# Shaping a minibinder for chorismate mutase

How can a small protein satisfy a surface where acidic side chains crowd around hydrophobic patches? Burying the patches favors association, but burying a charge without a partner is costly. This site on a gammaproteobacterial chorismate mutase poses that problem for an 85-residue helical minibinder. All complexes here are modeled, and all outcomes are predicted from them rather than measured.

Target: MLSPNECRNLQDVREGIDTIDKQIFSLFLQRLEYVYAASQFKPDEASIAAPDRVTAMLDERRRWARKQQANEDFITSLYEHIIYTYIKEQTEFWRKKNNKTA

Starting binder: SPIDYKLLNEIIKLIRKLIRAPLSEAKAILNEIKRIARELAKAKGPEARSEYRKVKLQTKIGLFKSGVSEKDIAVAMKELEKILQ

Computed backbone of the complex, before any changes:
Amino acid sequence: MLSPNECRNLQDVREGIDTIDKQIFSLFLQRLEYVYAASQFKPDEASIAAPDRVTAMLDERRRWARKQQANEDFITSLYEHIIYTYIKEQTEFWRKKNNKTA
Amino acid sequence: SPIDYKLLNEIIKLIRKLIRAPLSEAKAILNEIKRIARELAKAKGPEARSEYRKVKLQTKIGLFKSGVSEKDIAVAMKELEKILQ
């Protein structure tokens, strides 16, 4: 994979993005495994994604973006989607494990 | 103008109620959230914008947890986005 500054054409850039996306995909799956593991410590469905925890995560991700001088709105919107979709996965997993349906 | 944290705390209480609520109660709770959000939205600036993002995400999660369909959640979130713009 060429670094961004070494890319000579659009094909080089696309190959770089595809390589990075493979790593991101792997990390999304790893994150999901931890989200599933957390289910065993939830006493009830309502404890999944407690508002305080959601708030803390989003605030922290915004601080990471600020510290790196990254676009805070861009980063925050990505993590909003990640948090929401993972909470859905966690809730469905918890329901299946506890023999409950919505 | 600064965030009215009393209003924000009221919305957080409603979100906690929404997470535990049956589907039959979700619309009424959402309407209360929207009503308070209109007053909350008088605050402007980066801090206010950050709090609005959290309110929107938490409300979306609450609607999901109470059993609202993804289609109806999308409609509700469009309305809340306009209020907290």

Each step tests a binder mutation on the best design so far and is judged against that design.

## Step 1

Q: Binder K60, in helix 3, packs against target Y84. Does K60Y cost any predicted binding?

A: Yes, a great deal. The model finds no reliable docked arrangement, so contacts cannot explain the loss. K60 stays.

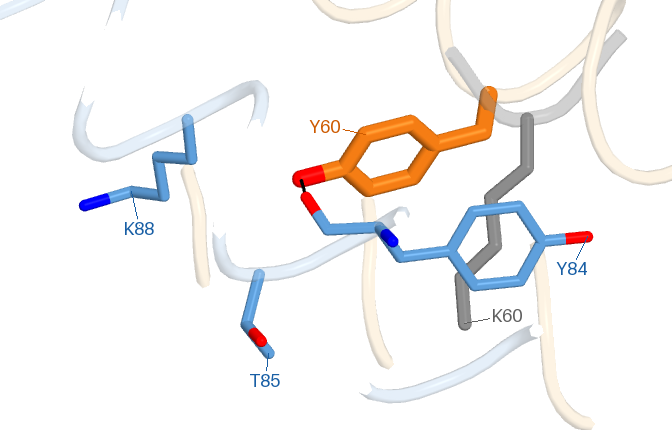
K60Y near target Y84, T85 and K88, with the old side chain gray, the new one orange and target residues blue. Only one of the repeated predictions is pictured each time, with dashes for its possible hydrogen bonds; the text counts only contacts that most of the models share.

## Step 2

Q: Binder E70, in helix 4, hydrogen-bonds to target Y84 and forms a salt bridge with K88. What happens to predicted binding with E70W?

A: It falls sharply, and the binder's placement becomes uncertain. Tryptophan cannot supply the negative charge that paired with K88, a plausible cause. E70 stays.

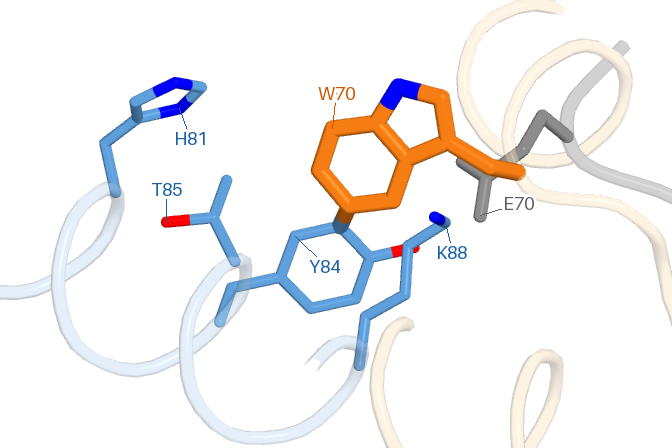
E70W near target H81, Y84, T85 and K88.

## Step 3

Q: Binder K54, in helix 3, lies against target T55, L58 and D59, forming a salt bridge with D59. What is the computed verdict on K54H?

A: Indifferent: no real change. Histidine still contacts T55 and L58 and hydrogen-bonds to D59, apparently an adequate substitute. K54 stays.

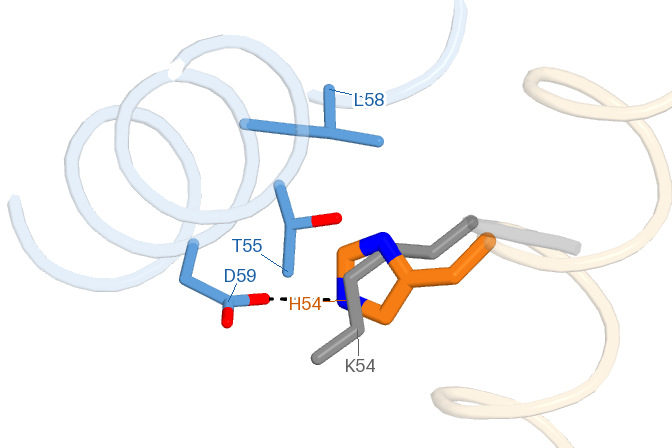
K54H near target T55, L58 and D59.

## Step 4

Q: Binder S50, in helix 3, only grazes target D59 and R62. Does S50W weaken or strengthen the modeled grip?

A: It strengthens it greatly. Tryptophan packs against target L58, R62 and T76 and hydrogen-bonds to D59, while binder E47 gains a salt bridge to R62. A large ring with an NH donor probably suits this partly hydrophobic, partly charged space. S50W is carried forward.

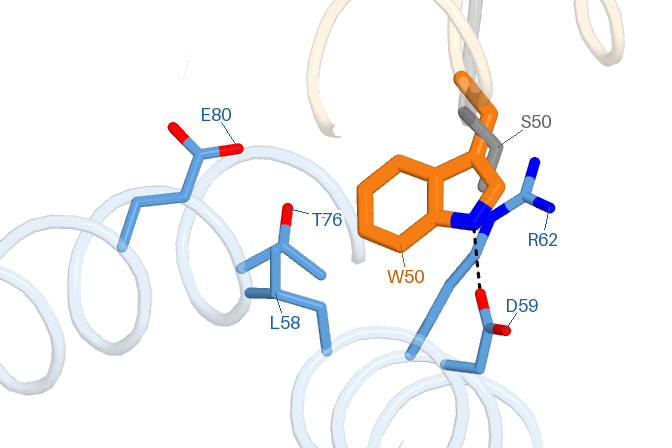
S50W near target L58, D59, R62, T76 and E80.

## Step 5

Q: Binder K27, in helix 2, has no lasting target contact. Does K27E cost any predicted binding?

A: No, it holds. Glutamate also stays clear of the target, which probably explains why reversing the charge matters little. K27 stays.

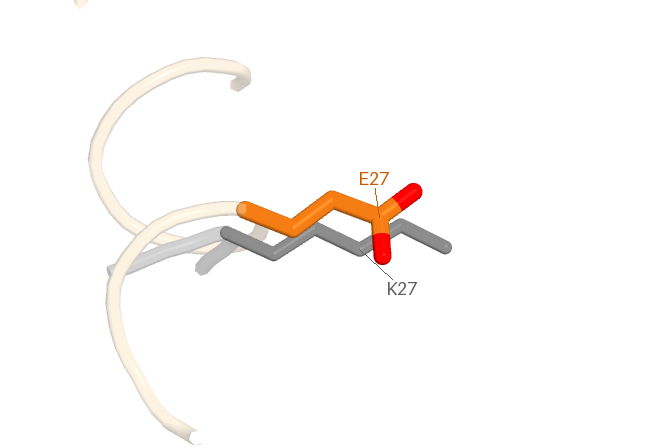
K27E, with no target residue close enough to show.

## Step 6

Q: Binder K60 still rests on target Y84. What happens to predicted binding with K60F?

A: It drops steeply. Phenylalanine reaches target Y84, I87 and K88, but other contacts shift: binder K54 and L57 leave target L58, and binder R20 leaves target A46. Given the tyrosine result too, a ring here may disturb how the binder sits. K60 stays.

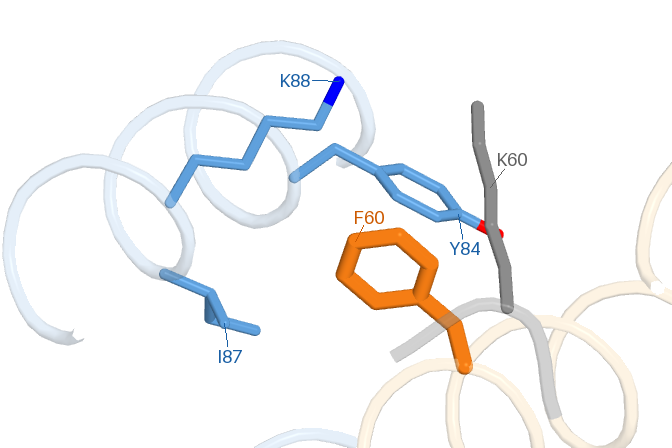
K60F near target Y84, I87 and K88.

## Step 7

Q: Binder R49, in helix 3, makes no consistent target contact. What is the computed verdict on R49Q?

A: Indifferent. Glutamine makes none either, so this charge seems dispensable despite lying next to binder W50. R49 stays.

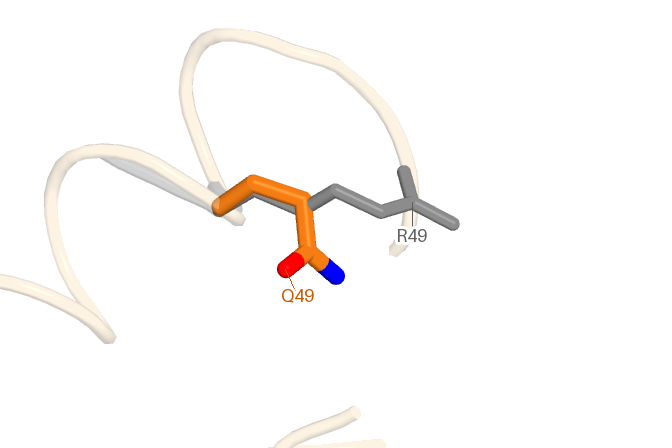
R49Q, with no target residue close enough to show.

## Step 8

Q: Binder I12, in helix 1, has no lasting target contact. Does I12E weaken or strengthen the modeled grip?

A: It strengthens it. Glutamate does not engage the target either, though binder I61 gains contact with target A49. The effect may be indirect; the contacts leave its cause unclear. I12E is carried forward.

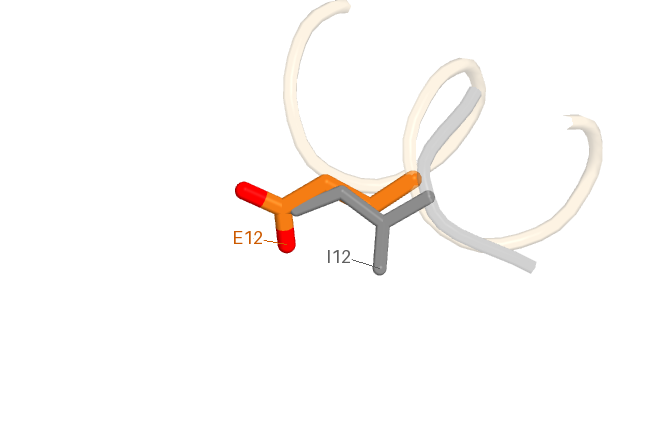
I12E, with no target residue close enough to show.

## Step 9

Q: Binder R53, in helix 3, forms salt bridges with target D73 and E80 and hydrogen-bonds to T76. Does R53G cost any predicted binding?

A: Yes, heavily. Glycine only brushes E80. The acidic pair loses its positive partner, likely the main cause, and glycine may also loosen the helix. R53 stays.

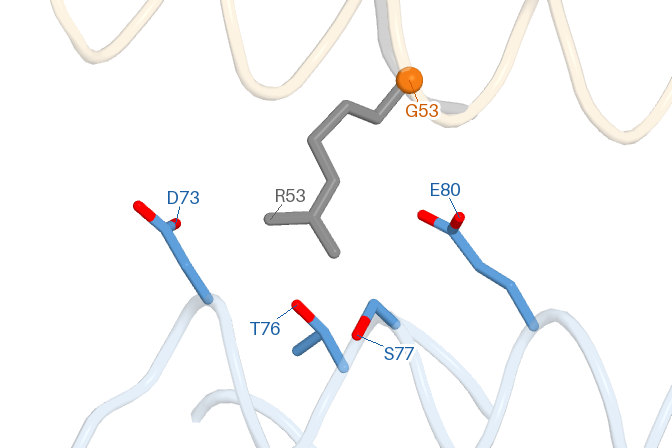
R53G near target D73, T76, S77 and E80.

## Step 10

Q: Binder K65, in helix 3, meets target E45 through packing, a salt bridge and a backbone hydrogen bond, and also hydrogen-bonds to T91. What happens to predicted binding with K65M?

A: It increases. Methionine gives up the polar bonds and packs against target E45, A46 and A49. A flexible nonpolar chain may suit these alanines better, without the cost of stripping water from a charge. K65M is carried forward.

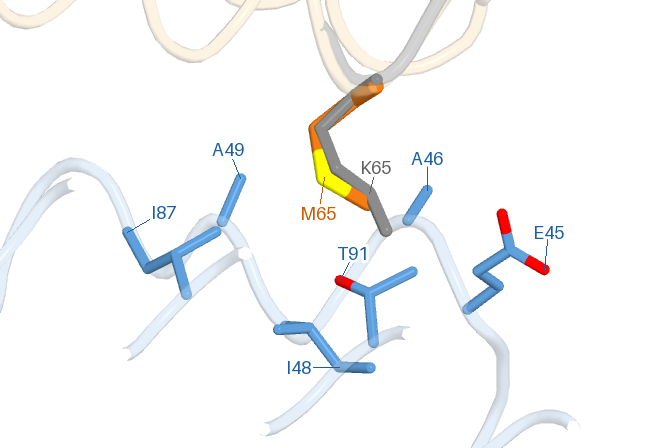
K65M near target E45, A46, I48, A49, I87 and T91.

## Step 11

Q: Binder I73, in helix 4, just skims target Y84. What is the computed verdict on I73F?

A: No real change. Phenylalanine packs against Y84, but binder E70 loses its bonds to target Y84 and K88. The gain and loss may cancel. I73 stays.

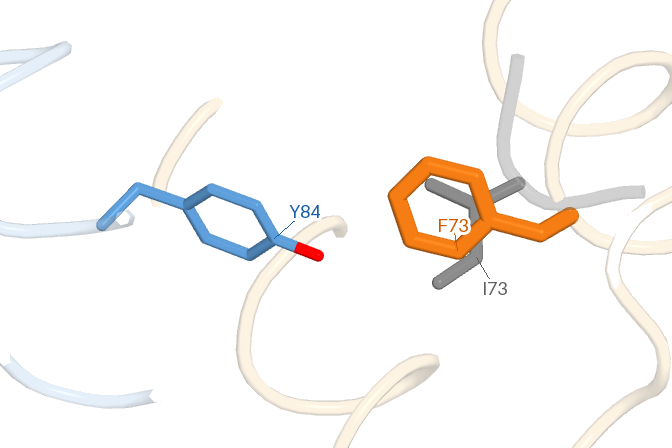
I73F near target Y84.

## Step 12

Q: Binder L57, in helix 3, packs against target L58 and E80. Does L57F weaken or strengthen the modeled grip?

A: Neither; it is essentially unchanged. The ring adds target V54, I83 and Y84, while binder I61 loses Y84 and binder R53 shifts its hydrogen bond from target T76 to S77. The extra bulk seems to rearrange the interface without improving it. L57 stays.

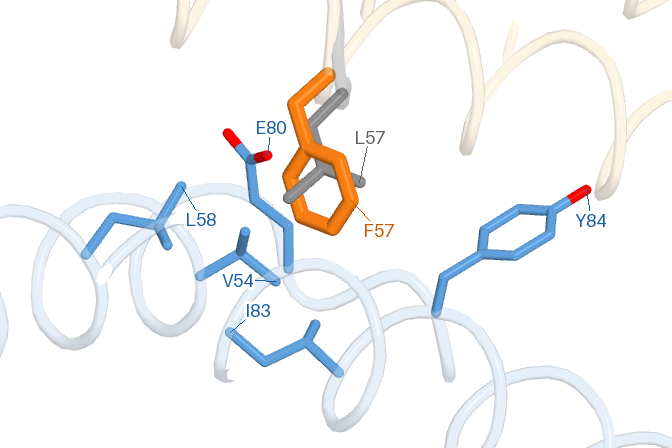
L57F near target V54, L58, E80, I83 and Y84.

## Step 13

Q: Binder K54 now contacts only target D59, through packing and a salt bridge. Does K54Q cost any predicted binding?

A: Yes, a lot. Glutamine hydrogen-bonds to D59, but the salt bridge goes, as do those from binder E47 to target R62 and binder R53 to target D73. Those wider losses may matter, since histidine was tolerated without a D59 salt bridge, albeit in the starting design. K54 stays.

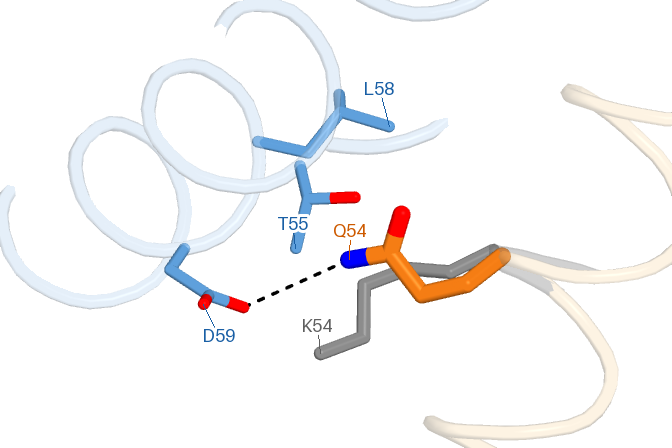
K54Q near target T55, L58 and D59.

## Step 14

Q: Binder K54 remains paired with target D59. What happens to predicted binding with K54T?

A: It decreases greatly, and no dependable complex emerges. Short, branched threonine may reach D59 poorly and suit the helix less well, but there are no reliable contacts to check this against. K54 stays.

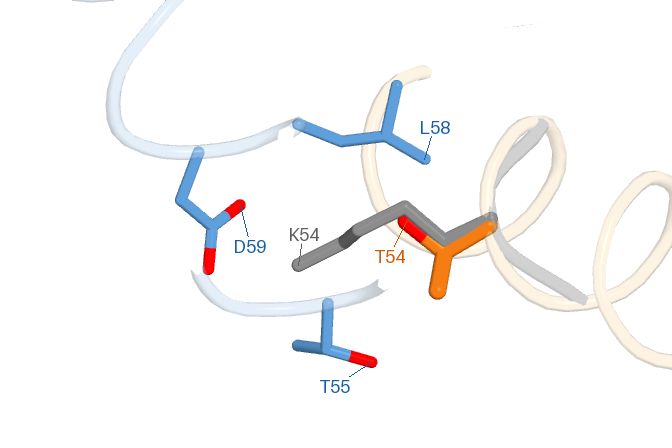
K54T, laid onto the earlier design's pose, near target T55, L58 and D59.

## Step 15

Q: Binder I61, in helix 3, nestles among target A49, V54, Y84 and I87. What is the computed verdict on I61F?

A: Strongly unfavorable: the model cannot place the binder with confidence. The hydrophobic pocket may be too tight for a rigid ring. I61 stays.

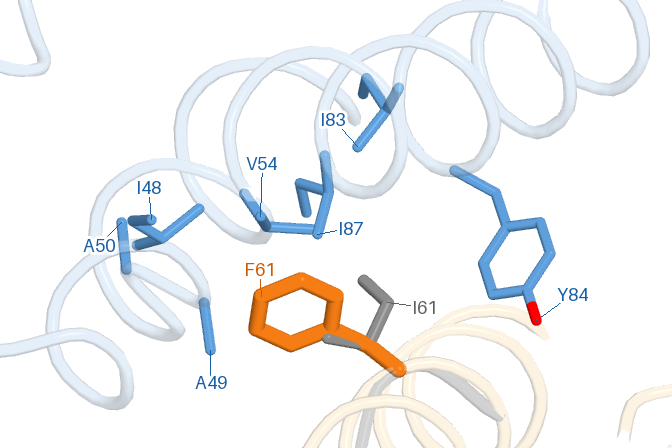
I61F, laid onto the earlier design's pose, near target I48, A49, V54, I83, Y84 and I87.

## Step 16

Q: Binder R20, in helix 1, forms a salt bridge with target D44 and packs against A46. Does R20K weaken or strengthen the modeled grip?

A: Neither. Lysine loses the bridge and only grazes A46, suggesting that these contacts contribute little. R20 stays.

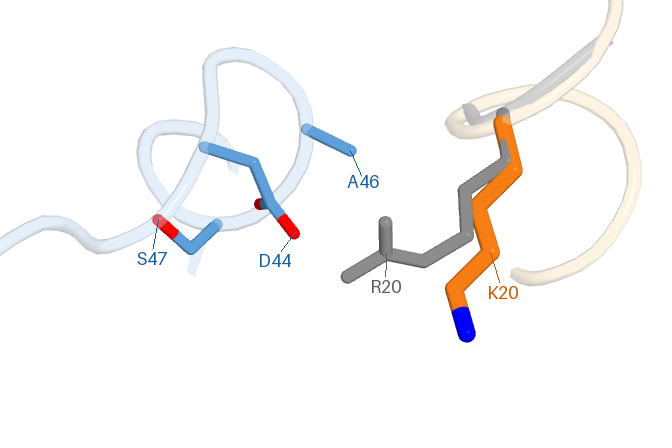
R20K near target D44, A46 and S47.

## What this target wants

The best design overall carries I12E+S50W+K65M. It is predicted to bind far better than the start, with a confidently modeled interface.

Final binder: SPIDYKLLNEIEKLIRKLIRAPLSEAKAILNEIKRIARELAKAKGPEARWEYRKVKLQTKIGLFMSGVSEKDIAVAMKELEKILQ

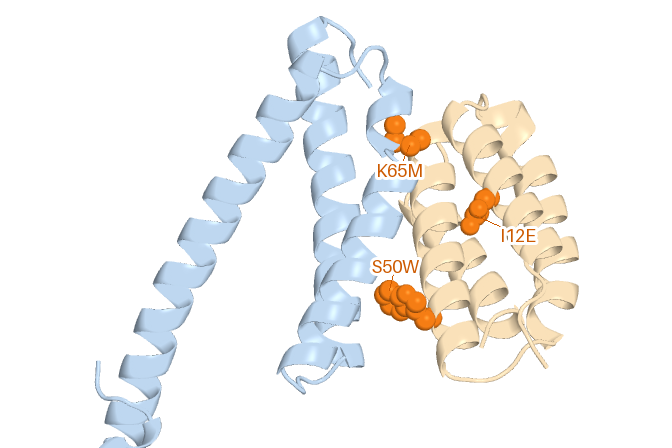
The final complex, with the target pale blue, the binder pale orange and side chains that differ from the start as orange spheres.

The predictions favor an interface carried by binder helix 3. They reward tryptophan at 50, covering target L58, R62 and T76, and methionine at 65, against target A46 and A49. Between them, moderately sized hydrophobic residues suffice at 57 and 61. Binder F64 covers target Y84, K88 and T91, and binder Q58 hydrogen-bonds to target P51 and T55, though neither position was varied.

Around this packing, the predictions favor complementary charges: binder R53 for target D73 and E80, binder K54 for target D59, and binder E70 for target K88. They also favor glutamate at binder position 12, for unclear reasons.

They argue against the aromatic rings tried at binder positions 60, 61 and 70, glycine at 53, and glutamine or threonine at 54. Added contacts alone do not ensure better predicted binding, particularly when neighboring residues lose theirs.